# Side-chain mutations in a minibinder against a Clostridium DUF177 protein

The binder covered a two-part surface on a DUF177 domain-containing protein from Clostridium. One part was a largely hydrophobic helix end with its following loop and a nearby phenylalanine, and the other was an acidic patch of strand and loop residues.

Target sequence: MIVNLSEITKCKNFKKEVHMCYERSPIYFDGDKIQFSKPINADGTISLIDKIVEVKLKVSTELILPCSRCLELFNYPLEFEVNEKLSTVDAEDDEISVIEGDNINVTEILENSIIMTLPTKILCKEDCKGLCQQCGANLNDTSCTCNNYDVDIRFSNLKDLFFTE

Starting 70-residue minibinder: SRRYLVRVFLLRDGDELASDLRRAREGRLFRVPFERPSGEVRVDVRVDGDRVFVESSDPELDVDVRVLEQ

Predicted complex (target, then binder):
Amino acid sequence: MIVNLSEITKCKNFKKEVHMCYERSPIYFDGDKIQFSKPINADGTISLIDKIVEVKLKVSTELILPCSRCLELFNYPLEFEVNEKLSTVDAEDDEISVIEGDNINVTEILENSIIMTLPTKILCKEDCKGLCQQCGANLNDTSCTCNNYDVDIRFSNLKDLFFTE
Amino acid sequence: SRRYLVRVFLLRDGDELASDLRRAREGRLFRVPFERPSGEVRVDVRVDGDRVFVESSDPELDVDVRVLEQ
């Protein structure tokens, strides 16, 4: 969804309702794949206040992401609010985005906000046990027979990296 | 001049204590103050192309950044 800047600025008290619902192909960011299991829904307003365009959206979707500990793909429900302010006049204030060109790309604002709102760790569940470091088994679904004390036996394999590697 | 969205995370043992989203210009240093019970923690950030330089006033806390070019 793209909104032309001249359309906004010709009205002193411009205000427009936004209703978006669309399916999204995966987004690739920082070597990661962000998939969508549900359409992106966004509802809100675009308004002009004192030469500042405000974009306010309530966003809901569902992502498919790998767990940070066990790497299993899981469904991640996502709801949040976008509150974006863009200046219609030139400003060198680093904290205020300046509208570049003749258009406001609302879809881009929305999708960038999805990327930026994600937490630093994403877990399939709060008490995820992760993977066995030796065999890669998912410890949430099974126990493995890998045991560090078997490797650690004081006389059979002994700490000798030079013959066990 | 290139512009970025930068989310700065303040972490302890991998757990998020705080974060803040900033807009930054290429090569310009900015500071994020985090209010903590033990006092203010300041994180200085600069984005130079593909590199991010980060300096924290508290060496016992970890800092992570997420950067998106606009």
């Amino acid at each position: 969804m793209i909104v032309n800047l001249s359309e906004i600025t010709k009205c002193k008290n411009f205000k427009k309702e936004v209703h978006m619902c669309y399916e999204r192909s995966p987004i690739y960011f920082d070597g990661d794949k962000i998939q969508f299991s549900k359409p992106i829904n966004a509802d809100g307003t675009i308004s002009l206040i004192d030469k500042i365009v405000e974009v306010k959206l309530k966003v809901s979707t569902e992502l498919i992401l790998p767990c940070s500990r066990c790497l299993e793909l899981f469904n991640y429900p996502l709801e949040f609010e976008v509150n974006e302010k863009l200046s219609t006049v030139d400003a060198e204030d680093d904290e205020i985005s300046v509208i570049e060109g003749d258009n406001i790309n609302v879809t881009e604002i929305l999708e960038n906000s999805i990327i930026m709102t994600l937490p630093t760790k994403i877990l399939c569940k709060e008490d995820c046990k992760g993977l066995c470091q030796q065999c890669g088994a998912n410890l949430n679904d099974t126990s493995c027979t890998c045991n560090n004390y078997d490797v650690d036996i004081r006389f059979s394999n002994l700490k000798d990296l030079f013959f066990t590697e | 001049s290139r512009r970025y969205l930068v989310r700065v995370f303040l972490l302890r043992d991998g757990d998020e204590l705080a974060s803040d989203l900033r807009r930054a210009r290429e090569g310009r240093l900015f500071r994020v103050p985090f209010e903590r019970p033990s006092g203010e923690v300041r994180v200085d950030v600069r984005v130079d192309g593909d590199r991010v330089f980060v300096e924290s006033s508290d060496p016992e806390l970890d800092v992570d950044v997420r950067v998106l070019e606009q």

All complex structures were predicted, and binding outcomes were computed from their interfaces rather than measured. Each round was compared with its parent, the best design up to that point.

## Round 1: R7->L

The R7->L variant showed far poorer predicted binding and was discarded. In the parent, R7 on binder strand 1 lay against target M116 and hydrogen-bonded to the backbone of M116, T117 and L118. The variant could not be placed reliably on the target, plausibly because a leucine side chain cannot donate hydrogen bonds.

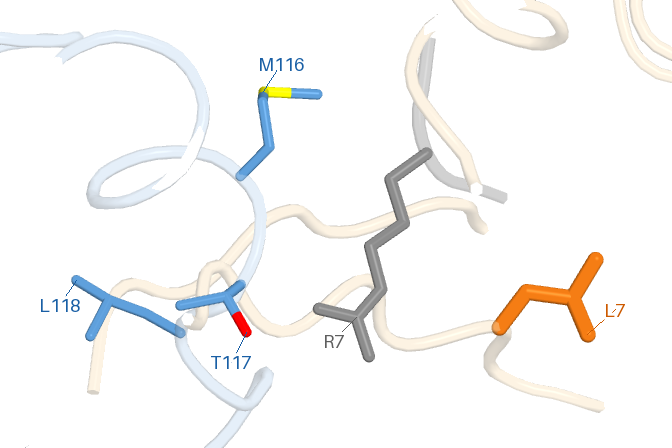
R7->L overlaid on the parent's pose, with the old side chain gray, the new one orange and target M116, T117 and L118 blue. The close-ups each come from a single predicted structure, whose polar contacts are dashed; the text follows the consensus of the predictions, so the two can differ.

## Round 2: F9->M/R25->P

The binder with F9->M/R25->P was predicted to be a far weaker hit than the parent and was dropped. On binder strand 1, F9 had rested on target T120, which methionine only grazed. On strand 2, proline lost the contact of R25 with target D94, although binder L68 gained one with target I115. Looser packing or a proline-distorted strand could have been responsible.

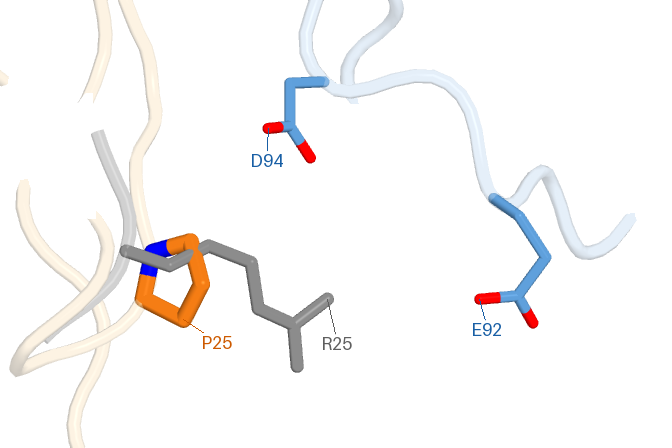
R25->P, shown with target E92 and D94.

## Round 3: R7->K

Compared with the parent, R7->K was judged equivalent in predicted binding and was not adopted. Lysine kept the packing and backbone hydrogen bond at target M116, but not the bonds to T117 and L118. Binder L11 and G14 gained contacts with target T120 and K121, respectively, while binder R66 lost its bond to M116. The contrast with leucine suggested that position 7 needed a long, positively charged donor.

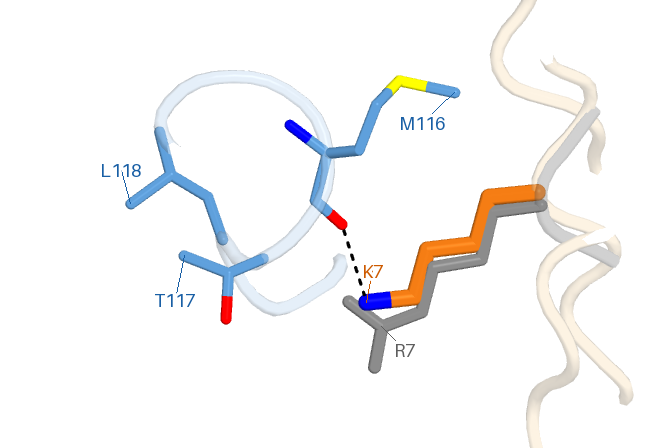
R7->K, shown with target M116, T117 and L118.

## Round 4: R23->Q/R28->L

Predicted binding held with R23->Q/R28->L, and the parent was retained. Binder R23 on strand 2 and R28 in a loop had formed salt bridges with target E84 and D94, respectively. Both bridges disappeared, and leucine found no lasting partner. Glutamine still hydrogen-bonded to target S97, and binder L11 gained packing against target T120. Neither bridge appeared essential here.

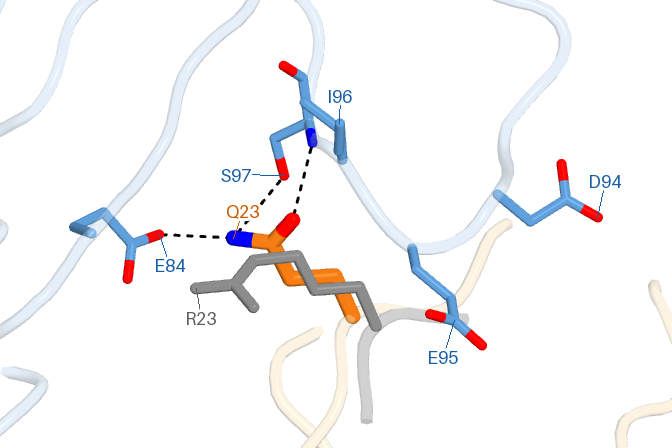
R23->Q, shown with target E84 and D94 through S97.

## Round 5: E16->L/R23->Q

The prediction marked E16->L/R23->Q as probably a far worse binder, and it was rejected. On binder strand 2, E16 had only skimmed target P119 and T120, while R23 engaged target E84, E95 and S97. No dependable binding arrangement emerged. The tolerance of R23->Q in round 4 cast suspicion on E16->L or the combination, but the sparse contacts of E16 did not explain the loss.

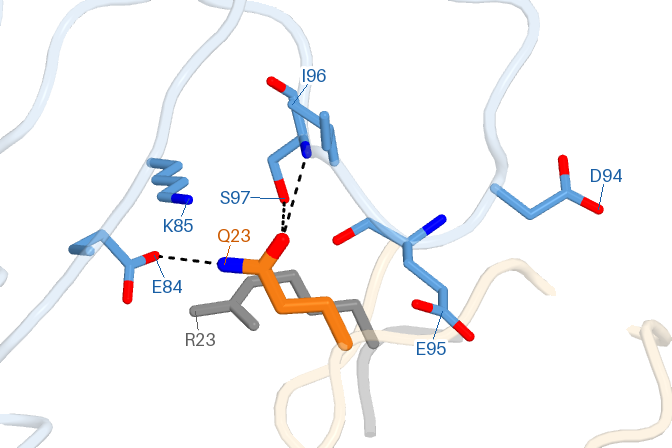
R23->Q, shown with target E84, K85 and D94 through S97.

## Round 6: L68->I

The L68->I variant showed better predicted binding and became the parent. On binder strand 6, leucine had packed against target F29, N112 and M116. Isoleucine kept these partners and added I115. Binder R66 also reached I115, while binder L5 lost contact with M116. Branching closer to the backbone may have fitted this largely hydrophobic patch more snugly.

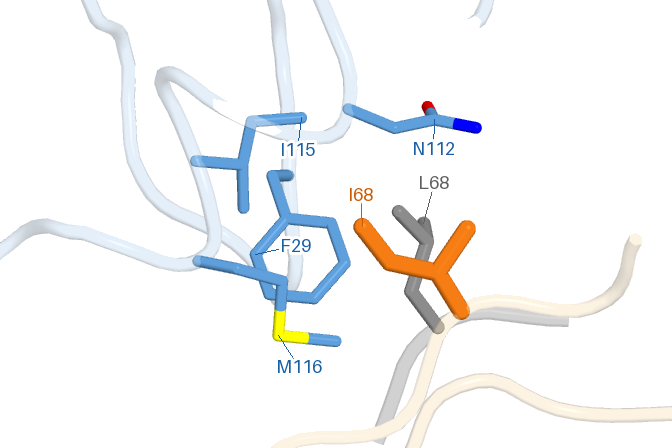
L68->I, shown with target F29, N112, I115 and M116.

## Round 7: L21->Q

The binder with L21->Q was a comparable hit in the prediction, so the parent stayed. Both side chains at this strand 2 position lay against target M116. The methylene groups of glutamine presumably supplied enough nonpolar surface to stand in for leucine.

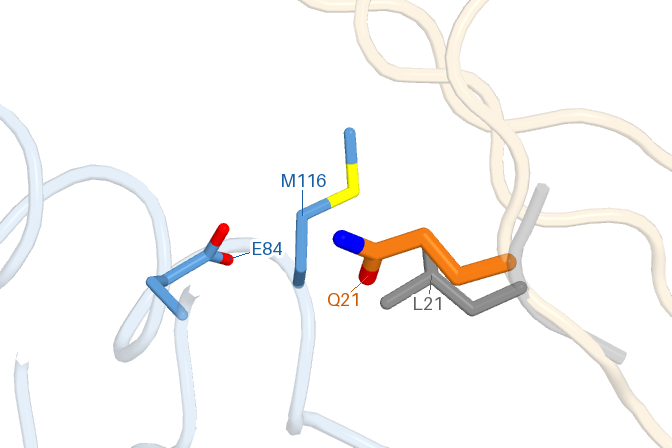
L21->Q, shown with target E84 and M116.

## Round 8: R23->K/D64->Q

Set against the parent, R23->K/D64->Q was judged better in computed binding, and both mutations were carried forward. Like arginine, binder K23 formed a salt bridge with target E84 and a hydrogen bond with S97. It also packed against target D94 and exchanged packing on E95 for a hydrogen bond to its backbone. On binder strand 6, Q64 brushed target T120, whereas D64 had made no persistent contact. Lysine may have fitted the acidic patch better, or removing a negative charge may have helped near an acidic target; the effects were not separated.

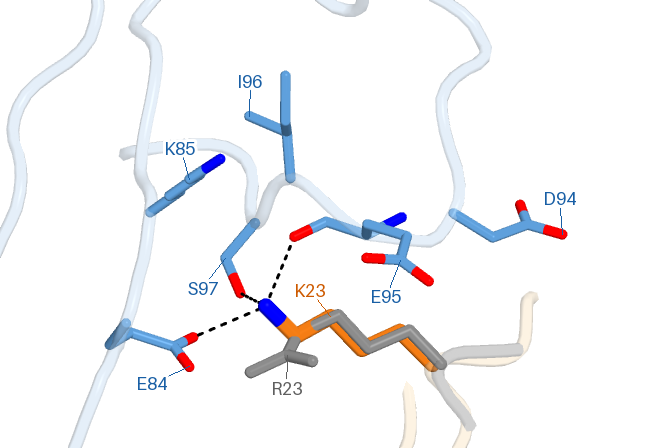
R23->K, shown with target E84, K85 and D94 through S97.

## Round 9: K23->Y/R66->W

Modelled binding worsened with K23->Y/R66->W, and the pair was dropped. Tyrosine replaced the salt bridge to target E84 with a hydrogen bond and no longer hydrogen-bonded to E95 or S97. On binder strand 6, R66 had bonded to the backbone of target I115, M116, L118 and P119, whereas tryptophan only packed across that region. Aromatic bulk apparently did not compensate for the lost polar interactions, although neither mutation was tested alone.

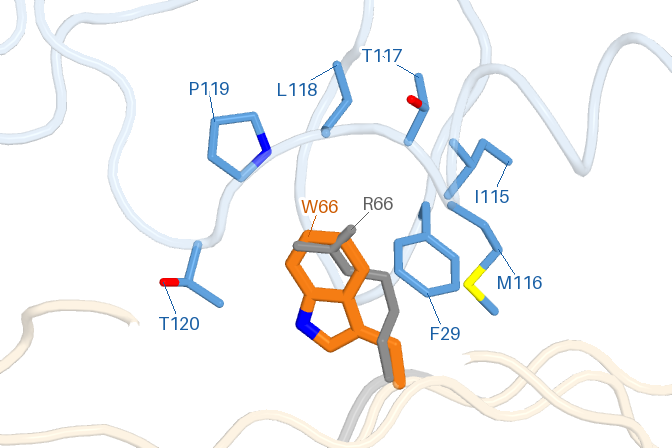
R66->W, shown with target F29 and I115 through T120.

## Round 10: R7->K/L21->V

The prediction marked R7->K/L21->V as probably neutral, leaving the parent in place. Binder K7 preserved the backbone hydrogen bonds to target M116 and L118, while the shorter V21 scarcely reached M116. Binder R66 lost its I115 packing and M116 bond but gained packing on target L118. New contacts from binder F9 to target P119 and from binder E16 to target T120 may have offset the losses.

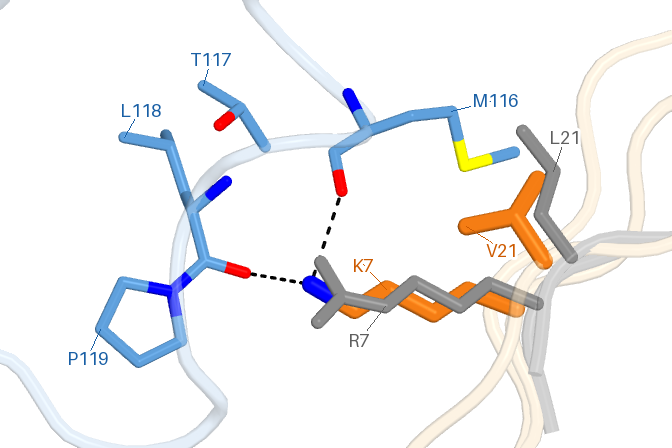
R7->K/L21->V, shown with target M116 through P119.

## Round 11: R36->Q

The R36->Q variant showed essentially unchanged predicted binding and was not kept. Neither residue at this binder loop position made sustained contact with the target, which probably explained why removing the charge mattered little.

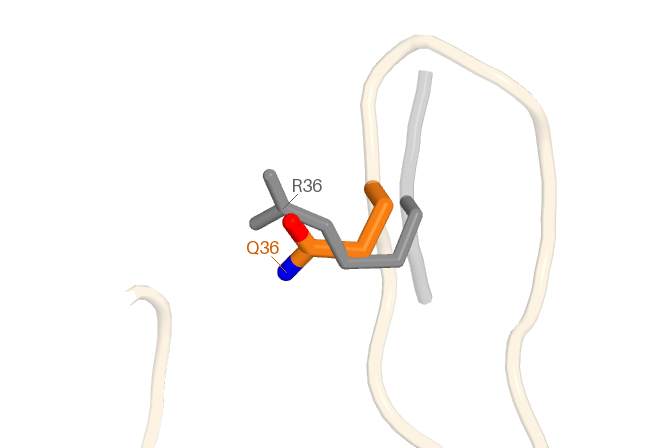
R36->Q, with no target residue near enough to be drawn.

## Round 12: L11->H

The binder with L11->H was computed to be a weaker hit than the parent and was set aside. On binder strand 1, histidine kept the packing of leucine against target T120 and added a hydrogen bond to it. However, binder D15 lost its salt bridge with target K121, and binder K23 lost its packing on target S97. Accommodating the polar ring may have cost more elsewhere than the new bond returned.

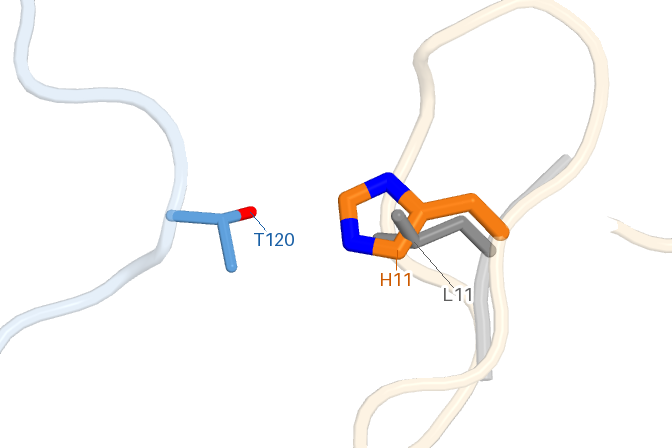
L11->H, shown with target T120.

## Round 13: R7->K

Assessed against the current parent, R7->K was judged equivalent in predicted binding and was not adopted. Lysine retained its packing and backbone bond at target M116 but lost the bond to L118. Binder R66 lost its bond to M116, while binder E16 gained bonds to the backbone and side chain of target T120. Lysine again appeared to be an adequate substitute.

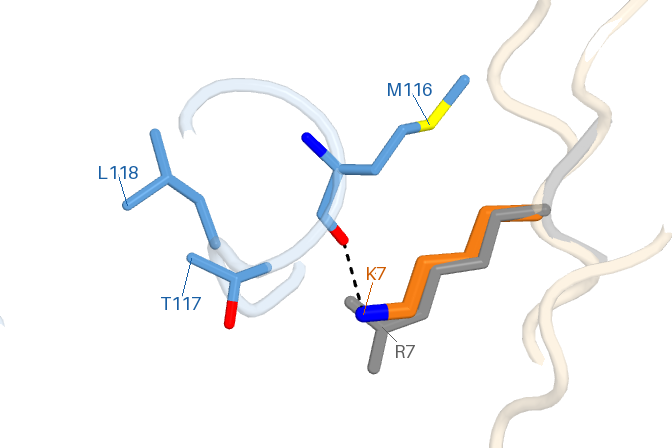
R7->K, shown with target M116, T117 and L118.

## Round 14: S38->E

Computed binding held with S38->E, and the parent remained. Neither serine nor glutamate in this binder loop engaged the target consistently. Binder E16 gained a hydrogen bond to the backbone of target T120, without evident benefit.

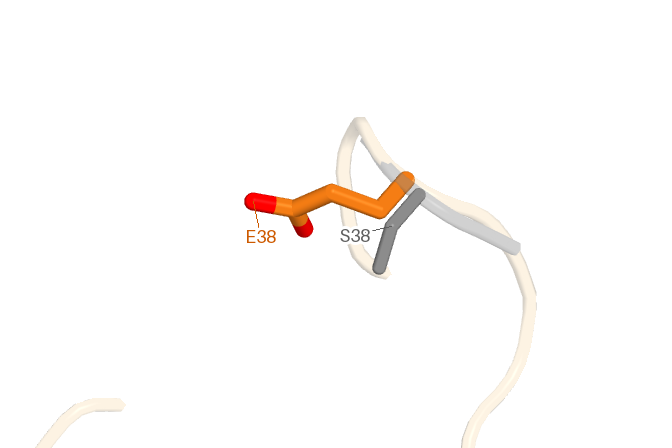
S38->E, with no target residue within drawing range.

## Round 15: R7->L/Q70->N

The prediction marked R7->L/Q70->N as probably a far worse binder, and it was discarded. Binder R7 had bonded to the backbone of target M116 and L118, whereas the terminal Q70 had only grazed target S97. The variant's placement was uncertain. Because R7->L alone had behaved similarly in round 1, loss of that charged donor was the likelier cause.

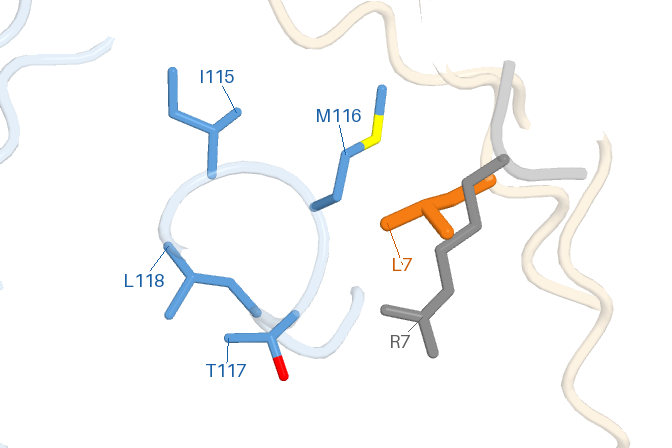
R7->L overlaid on the parent's pose, with target I115 through L118.

## Round 16: F9->L/I68->A

The F9->L/I68->A variant showed far poorer predicted binding and was rejected. Binder F9 had covered target T120, and I68 had sat against target F29, N112, I115 and M116. No reliable complex was obtained with the smaller side chains. Lost hydrophobic packing was a plausible cause, but it could not be assigned to either position.

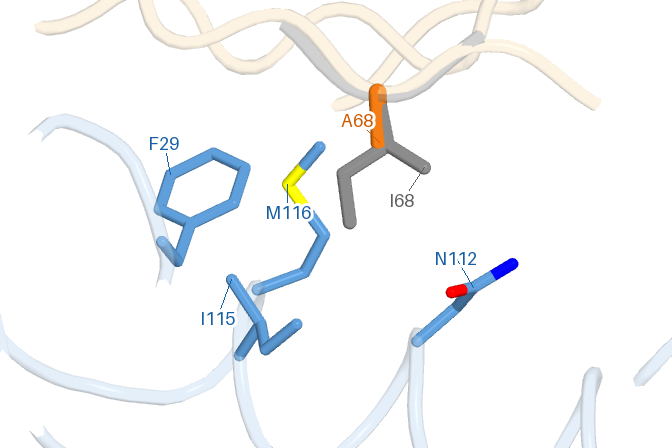
I68->A overlaid on the parent's pose, with target F29, N112, I115 and M116.

## Final design and target preferences

The best design was the round 8 variant, carrying R23->K/D64->Q/L68->I. Its interface was modelled with confidence, and its predicted binding was far better than that of the starting design.

Final sequence: SRRYLVRVFLLRDGDELASDLRKAREGRLFRVPFERPSGEVRVDVRVDGDRVFVESSDPELDVQVRVIEQ

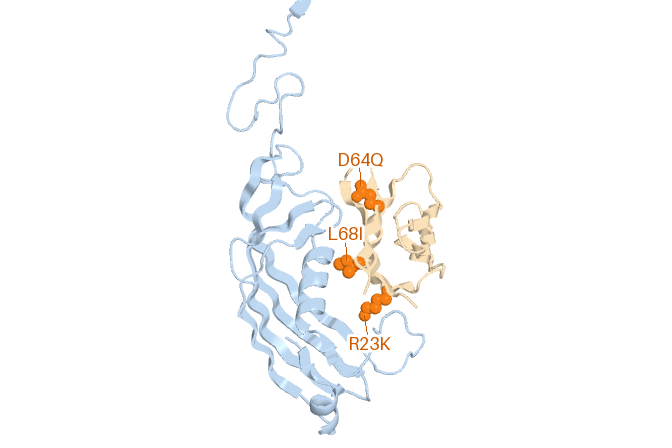
The final complex, with the target pale blue, the binder pale orange and side chains that differ from the start as orange spheres.

The predictions favored long, positively charged donors facing the target backbone from I115 to P119: arginine or lysine at binder position 7 and, less certainly, arginine at 66. Around them they favored hydrophobic packing, with isoleucine at binder position 68 against target F29 and the helix, and leucine at 11 and probably phenylalanine at 9 against target T120. At the acidic patch, the preferred design paired binder K23 with target E84 and binder R3 and R25 with target D90, although the benefit of K23 was seen only alongside Q64.

Binder positions 21, 28, 36 and 38 tolerated the substitutions tried. The predictions argued against leucine at 7 and histidine at 11. On the evidence of paired mutations only, they also disfavored aromatics at 23 and 66, methionine or leucine at 9, leucine at 16, proline at 25 and alanine at 68.